# A nanobody against Imm1, residue by residue

The target is the bacterial immunity protein Imm1: MVHMSAPDDKFREVWVEAPEGQSLCALINGDVGWLMYLRESGDAGFSSRNPDYDGDPKATVEYCLSNGQRDEYPRLWALPVSTVERAVEFFRAKHAPPPFITWHNDSGDGTNIPPMD

The starting binder is a 124-residue nanobody: QVQLVESGGGLVQAGGSLRLSCAASGRTFSIKAMGWFRRAPGKEREFVATIKLFNDRPFYTDSVKGRFTISRDHAKNTVSLQMNSLRPEDTAVYYCAASRRFLLGTEPEFYDYWGQGTRVTVSA

Backbone model:
Amino acid sequence: MVHMSAPDDKFREVWVEAPEGQSLCALINGDVGWLMYLRESGDAGFSSRNPDYDGDPKATVEYCLSNGQRDEYPRLWALPVSTVERAVEFFRAKHAPPPFITWHNDSGDGTNIPPMD
Amino acid sequence: QVQLVESGGGLVQAGGSLRLSCAASGRTFSIKAMGWFRRAPGKEREFVATIKLFNDRPFYTDSVKGRFTISRDHAKNTVSLQMNSLRPEDTAVYYCAASRRFLLGTEPEFYDYWGQGTRVTVSA
């Protein structure tokens, strides 16, 4: 679980970079977050989805990036922060896309085939 | 793969307005964001504005906030930059750019495709 020690700091941007070149990014807003996995620098990559979400399909979650940019994405893409924390720890240990995450291939034509795991 | 074609540049007096357009063609389904950079004479290319194609959310460099508006025309697969209250300092070649990434910085390295540029000259 991402530790929320500051009362007013609900937004977090976490990057973990493997020495082999792949990286994982987590954007967190309080109790939820969204993950992106990049196979290398410049990769369009993969982002997480939440197939268990059964709430309002039109709801969104706002994230604040470290450069001050504010973005909104569908709430149905967002995962519980505990799942996001597990994914970050998995990547720190394994340098691989966490297998318990549902990944969407954000690449189009001219990008790599999604991992088979 | 993706071709970007800008239009709408020209000569305008200070305080005037211009509307730039960028038409995207080719394999555009992978594009997550489109935006504008500019290069003034003797300077490096600098970020102006971007729009996320998923939700039309814009982001602007500070010097153009309140004067420039980036927007998307879904029917024509175009992105436009409405430039109001133009100043001589806005004189530059304006480039359309597109990115395959959800997470964007403001550096040119985040953008995968580039147009040829359209010149905007703002006279005193």

Residues are numbered sequentially along each chain, not by an antibody scheme. Every structure and binding outcome here comes from prediction, and none has been measured.

## The site

The nanobody meets a surface made mostly of strands, using all three of its binding loops, CDR1 to CDR3. CDR2 follows the target stretch from Gln69 to Pro74. Binder Lys52 forms a salt bridge with target Asp71 and a hydrogen bond to Tyr73, while binder Arg57 pairs with target Glu62 and Glu72. Binder Phe54 lies against target Tyr73, Pro74 and Trp77, binder Asn55 hydrogen-bonds to the backbone of target Glu72, and binder Phe59 rests on target Gln69.

In CDR3, Phe102 sits among target Trp34, Tyr73, Trp77 and Asp106, Leu103 covers the target's hydrophobic Trp15, Cys25, Leu27 and Met36, and Arg101 meets target Gly42. From CDR1, Lys32 hydrogen-bonds to the backbone of target Asp106.

Each step makes substitutions in the reference, meaning the best binder so far, and is compared with it.

## The CDR1 edge and the CDR2 lysine

Step 1 makes Arg27Tyr and Ser30Arg in CDR1, and predicted binding is about the same. Position 27 has no steady contact with the target as either residue. Binder Ser30 only brushes target Asp106 and Ser107, whereas the longer arginine reaches target Gly108 and hydrogen-bonds to its backbone. A bond at the edge of an interface may be worth little because water is an equally available partner. The starting design remains the reference.

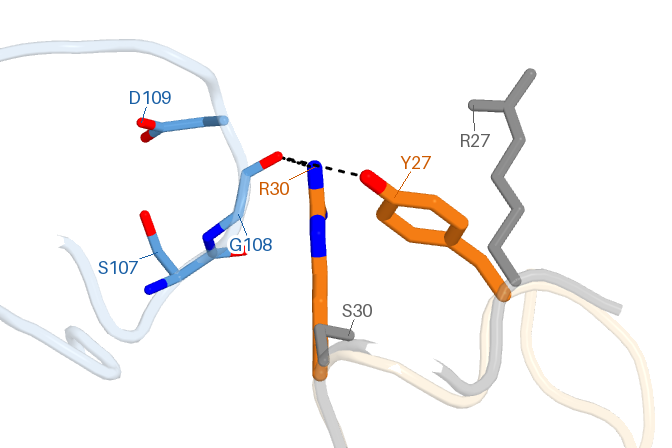
Ser30Arg and Arg27Tyr are shown with target Ser107, Gly108 and Asp109, with old side chains in gray, new ones in orange and target residues in blue. Only one of the repeated predictions is pictured each time, with dashes for its possible hydrogen bonds; the discussion ignores those that don't recur across predictions.

Step 2 pairs Lys52Leu in CDR2 with Leu104Tyr in CDR3. Predicted binding is far weaker, and the variant cannot be placed reliably on the target, so only the old contacts offer clues. Leucine can make neither the lysine's salt bridge to target Asp71 nor its hydrogen bond to Tyr73. Binder Leu104 only grazes target Asn67 and Gln69, but a tyrosine might be too bulky there. Either substitution could be responsible, and neither is kept.

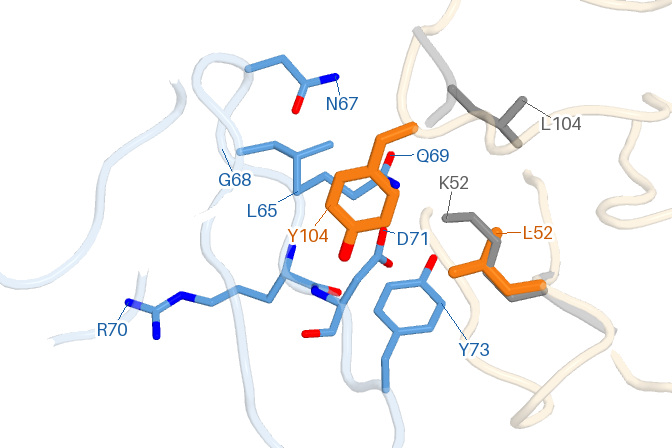
Leu104Tyr and Lys52Leu are laid onto the reference pose, with target Asn67, Gln69, Asp71 and Tyr73.

## CDR3 and the hydrophobic surface

Step 3 introduces Lys32Asn in CDR1 and Phe102Pro in CDR3, and predicted binding is much weaker. No dependable binding geometry emerges. Proline removes the ring that lay among the target's aromatic residues, and it also restricts the backbone, which may reshape the loop. Asparagine may be too short to replace the lysine's bond to target Asp106. Both are set aside.

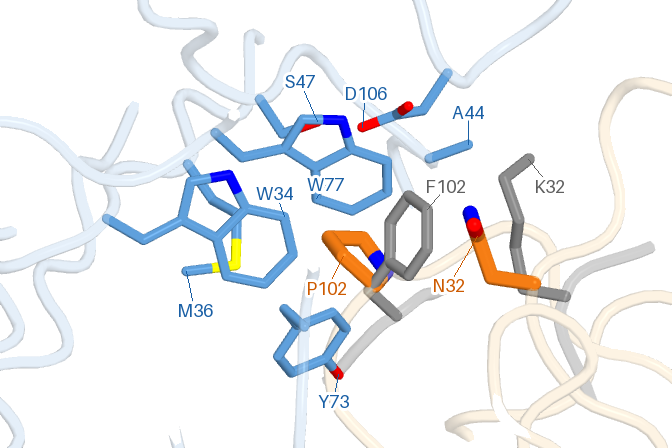
Phe102Pro and Lys32Asn appear with target Trp34, Tyr73, Trp77 and Asp106.

Step 4 combines Lys52Ala in CDR2 with Leu103Glu in CDR3. Again predicted binding is far weaker, and the binder's position is uncertain. Alanine leaves target Asp71 without its partner, while glutamate brings a charge to the patch around target Trp15 and Met36. Stripping water from a carboxylate is costly when nothing polar replaces it, so both substitutions are plausible causes. The reference stands.

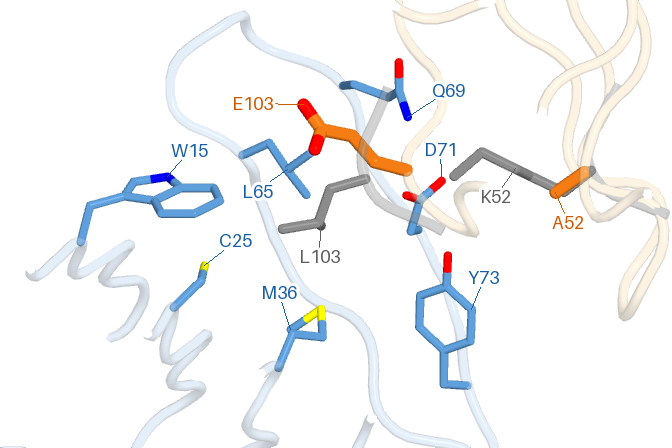
Leu103Glu and Lys52Ala are laid onto the reference pose, with target Trp15, Cys25, Met36 and Asp71.

Step 5 makes Arg57Asn in CDR2 and Phe102Met in CDR3, leaving predicted binding essentially unchanged. Binder Asn57 gives up the salt bridges to target Glu62 and Glu72 and the bond to the Arg70 backbone. Methionine keeps the phenylalanine's neighbours and adds a hydrogen bond from its own backbone to target Tyr73, while binder Leu103 gains contact with target Leu65. Either the salt bridges contribute little or the CDR3 gains offset their loss. The pair is not carried forward.

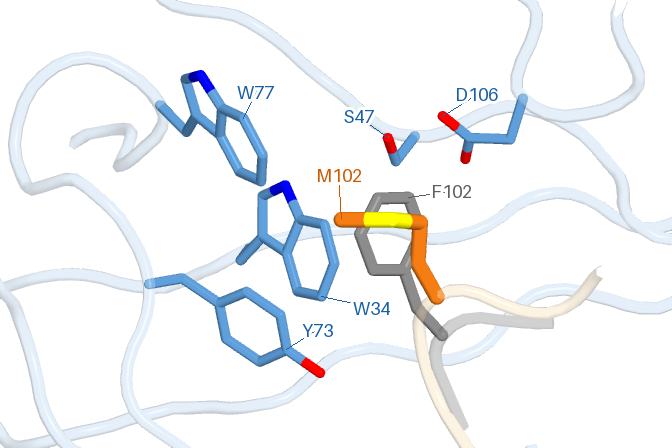
Phe102Met is shown with target Trp34, Ser47, Tyr73, Trp77 and Asp106.

## Around target Asp71, Tyr73 and Trp77

Step 6 brings Arg27His in CDR1 together with Phe54Leu in CDR2, and predicted binding is far stronger. Position 27 still makes no lasting contact. Binder Leu54 stays against target Tyr73 and Trp77 but no longer against Pro74. These contacts do not explain so large a gain, and the credit cannot be assigned to either substitution alone. The variant becomes the reference.

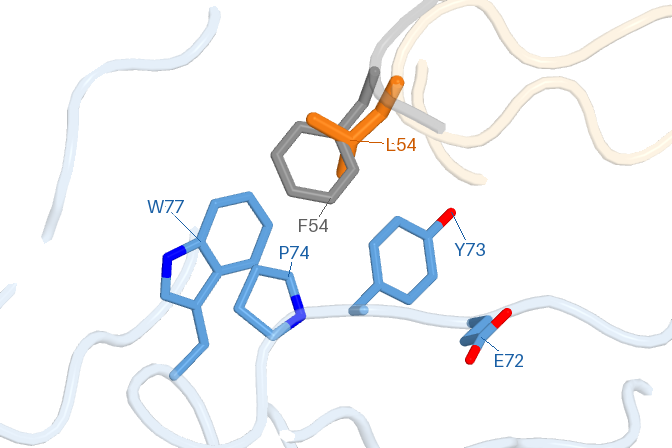
Phe54Leu is shown with target Glu72, Tyr73, Pro74 and Trp77.

Step 7 makes Phe59Leu in CDR2 and Phe102Lys in CDR3. Predicted binding becomes much weaker, with no trustworthy model of the complex. The binder loses one ring from target Gln69 and another from the target's Trp34, Tyr73 and Trp77. Leucine and lysine may cover those surfaces less well, though the damage cannot be apportioned between them. Neither is retained.

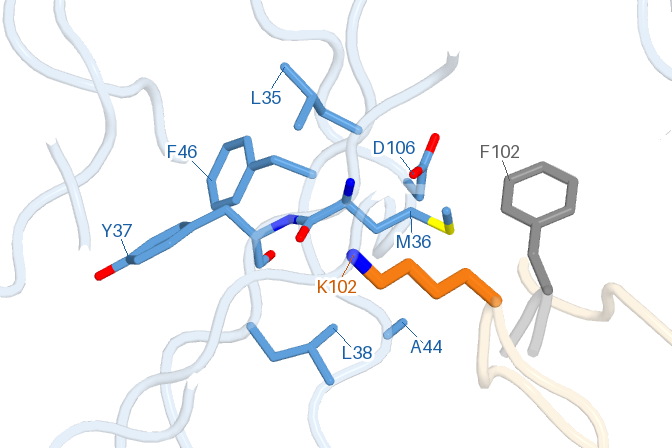
Phe102Lys is laid onto the reference pose, with target Met36, Ala44, Phe46 and Asp106.

Step 8 pairs Ser30Thr in CDR1 with Lys52Arg in CDR2, giving far weaker predicted binding. Binder position 30 stays in light contact with the target loop around Ser107. Arginine preserves the salt bridge to target Asp71 and makes a hydrogen bond to Tyr73 that the lysine lacks in this reference. The contacts thus give no reason for the loss, a reminder that conservative substitutions need not be harmless. The reference is unchanged.

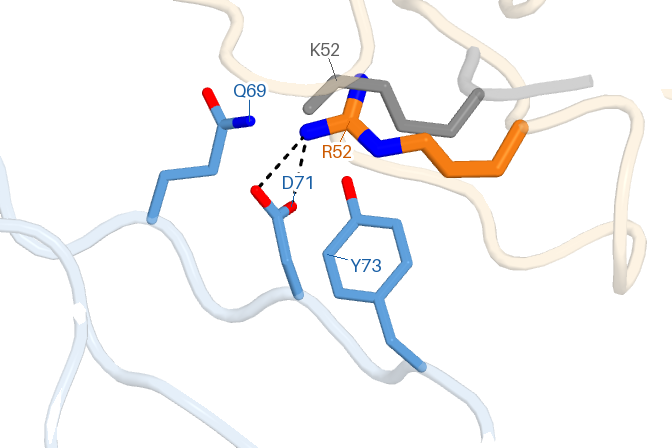
Lys52Arg appears with target Gln69, Asp71 and Tyr73.

Step 9 combines Lys52Arg with Phe102Tyr in CDR3, and here too predicted binding is far weaker. The bridge to target Asp71 survives, tyrosine keeps the phenylalanine's partners, and binder Leu103 gains contact with target Leu27. Since Lys52Arg is common to this step and the previous one, it is the likelier cause, although it is not isolated. Perhaps the site suits lysine's compact charged tip better than arginine's broad, flat group. Both substitutions are dropped.

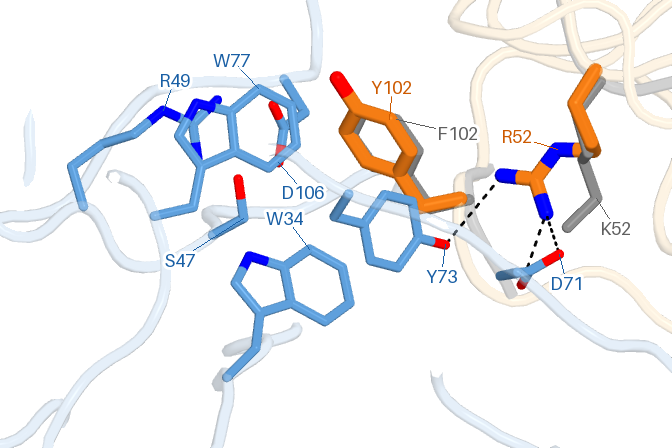
Phe102Tyr and Lys52Arg are shown with target Trp34, Asp71, Tyr73, Trp77 and Asp106.

Step 10 makes Ser30Thr in CDR1 and Phe102Arg in CDR3. Predicted binding is stronger, and both enter the reference. Binder Thr30 only skims target Ser107. Binder Arg102 keeps the contacts with target Trp34, Tyr73 and Trp77 and adds a salt bridge to Asp106. Arginine can lie flat on aromatic rings while pairing with a carboxylate, which may outweigh the nearby positive charge of target Arg49.

Elsewhere, binder Leu103 gains contact with target Trp34, binder Arg57 loses its bond to the target Arg70 backbone, and binder Arg100 loses contact with target Ala44. The result suggests that Thr30 is not the main problem in step 8, and that positive charge at 102 does not by itself explain step 7.

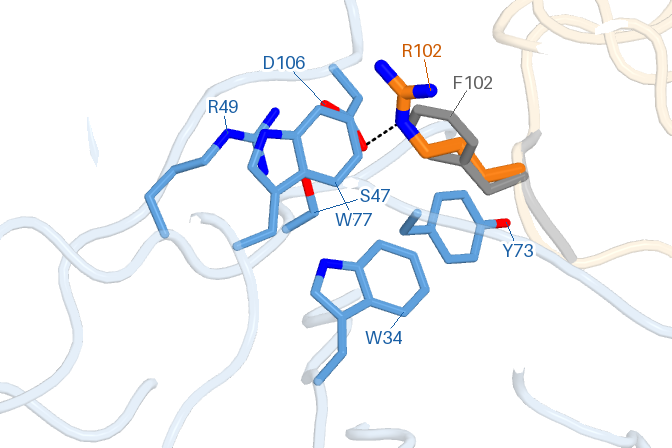
Phe102Arg is shown with target Trp34, Arg49, Tyr73, Trp77 and Asp106.

## CDR2 along the target strand

Step 11 introduces Lys52Asp and Asn55Arg, both in CDR2, and predicted binding is much weaker. The variant has no well-defined placement. Aspartate would face target Asp71 with a like charge, probably turning attraction into repulsion. Arginine replaces an asparagine that bonds to both the backbone and side chain of target Glu72, and its bulk may fit poorly. Neither goes forward.

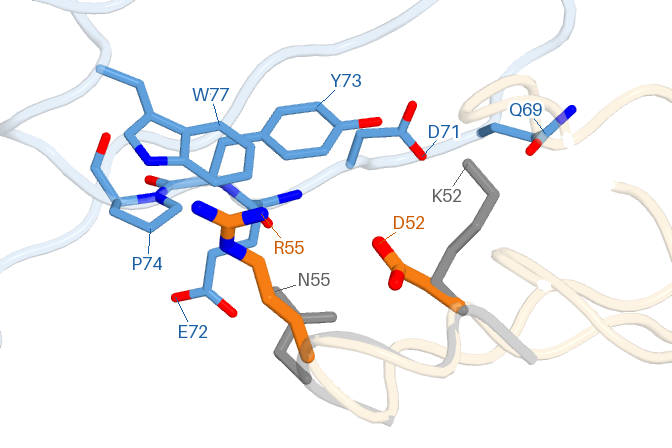
Asn55Arg and Lys52Asp are laid onto the reference pose, with target Asp71, Glu72 and Tyr73.

Step 12 pairs Phe59Asp in CDR2 with Arg101Gln in CDR3. The result is far weaker predicted binding and an uncertain arrangement of the two proteins. A small, charged aspartate is unlikely to cover target Gly68 and Gln69 as the ring does, and glutamine may alter the contact with target Gly42. Both also make the binder more negative near an acidic site. Position 59 falls under suspicion, as step 7 changes it too. The reference holds.

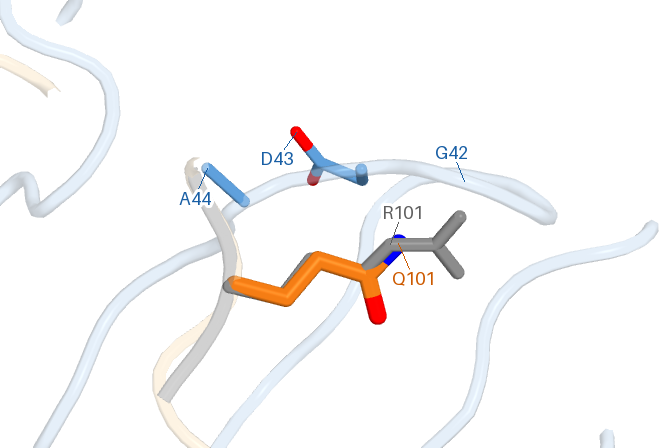
Arg101Gln is laid onto the reference pose, with target Gly42, Asp43 and Ala44.

Step 13 makes Leu54Phe and Asn55Gly in CDR2, and predicted binding comes out stronger. The restored phenylalanine lies against target Thr60, Glu72, Tyr73 and Pro74, without the Trp77 contact of the leucine or the original phenylalanine. Glycine gives up the hydrogen bonds to target Glu72. Meanwhile binder Lys52 gains a bond to target Gln69, binder Arg57 settles against target Glu62 and Glu72, and binder Leu103 loses target Trp34.

Glycine permits backbone angles that most residues do not, so it may let the loop seat the ring differently. Read alongside step 6, this suggests that the preferred residue at 54 may depend on its surroundings. This variant is now the reference.

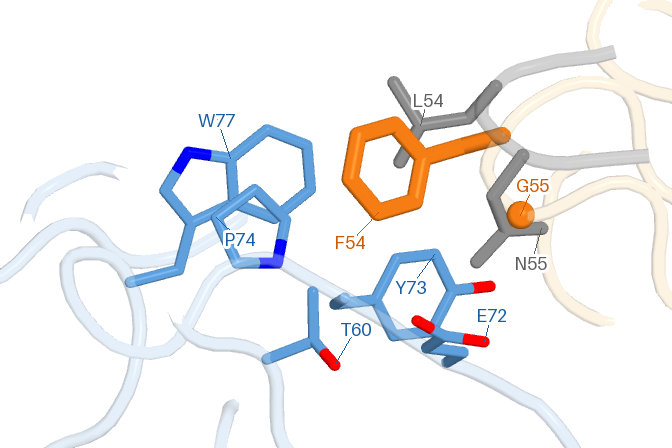
Leu54Phe and Asn55Gly appear with target Thr60, Glu72, Tyr73, Pro74 and Trp77.

## The contacts at target Asp106 and Gln69

Step 14 combines Lys32Tyr in CDR1 with Leu104Thr in CDR3, and predicted binding stays about level. Like lysine, tyrosine rests on target Asp106 and bonds to its backbone. Binder position 104 bonds to target Gln69 through its own backbone, which threonine does equally well. Binder Lys52 trades its bond to target Gln69 for packing against Asp71, the backbone of binder Arg102 bonds to target Tyr73, and binder Leu103 regains target Trp34. The preserved contacts probably account for the tolerance, but the pair is not adopted.

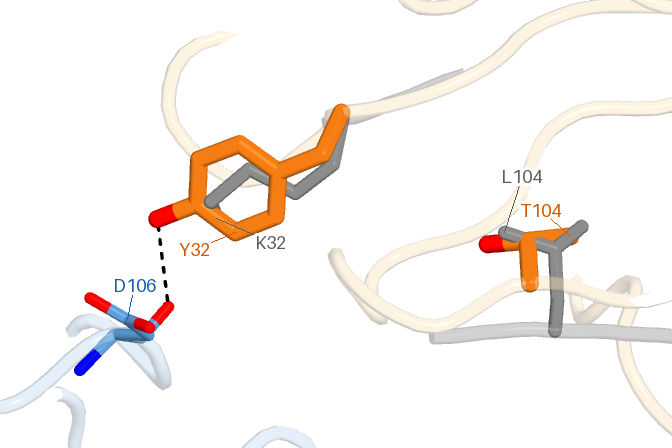
Lys32Tyr and Leu104Thr are shown with target Asp106.

Step 15 makes Lys52Ile in CDR2 and Leu104Tyr in CDR3. Predicted binding is far weaker, and no reliable complex is found. Isoleucine cannot replace the lysine's polar contacts with target Asp71 and Gln69. Tyrosine could in principle keep the backbone bond at 104, but, as in step 2, its effect cannot be separated from the loss of the lysine. Neither is kept.

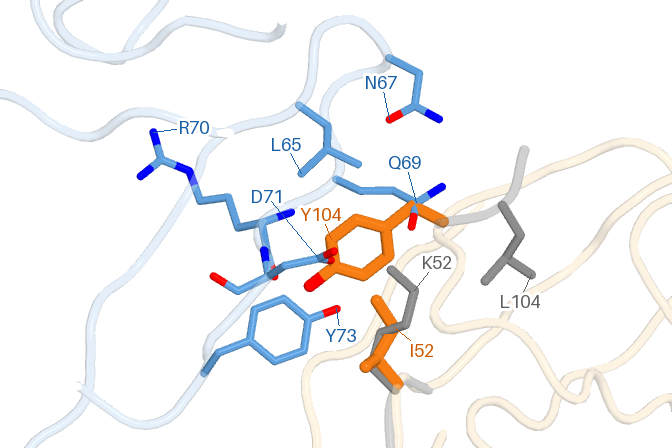
Leu104Tyr and Lys52Ile are laid onto the reference pose, with target Leu65, Asn67, Gln69 and Asp71.

## The whole interface

The best design in the series is the one from step 13: QVQLVESGGGLVQAGGSLRLSCAASGHTFTIKAMGWFRRAPGKEREFVATIKLFGDRPFYTDSVKGRFTISRDHAKNTVSLQMNSLRPEDTAVYYCAASRRRLLGTEPEFYDYWGQGTRVTVSA

It differs from the start by Arg27His, Ser30Thr, Asn55Gly and Phe102Arg. Its predicted binding is far stronger than that of the start, and its interface is modelled with confidence.

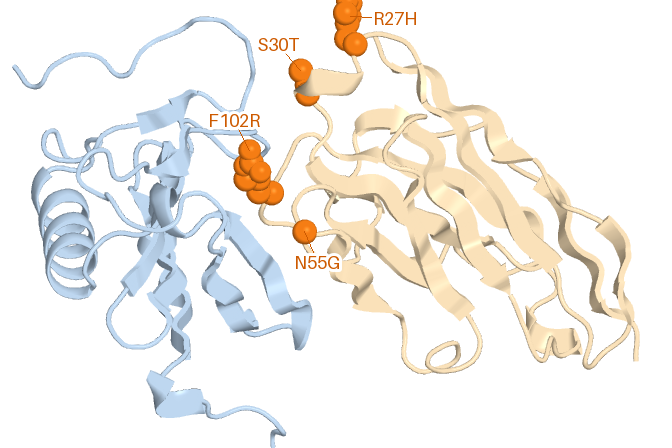
The whole final complex shows the target in pale blue and the binder in pale orange, with side chains that differ from the start as orange spheres.

The predictions favor a binder that holds Imm1 mainly through CDR2 and CDR3. The most consistent preference is for lysine at 52, facing target Asp71. Every variant that replaces it, even with arginine, has far weaker predicted binding, although each carries a second substitution. Position 102 appears to need a side chain that can spread over target Trp34, Tyr73 and Trp77. Phenylalanine and methionine serve, and arginine also pairs with target Asp106.

On thinner evidence, the predictions favor leucine at 103 on the hydrophobic patch, phenylalanine at 59 over target Gln69, and a hydrophobic residue at 54, with phenylalanine beside Gly55 in the best design. Binder positions 27, 30, 32, 57 and 104 each accept some change. The predictions argue against acidic residues at 52, 59 or 103 and proline at 102, and against assuming that an extra hydrogen bond makes a better design.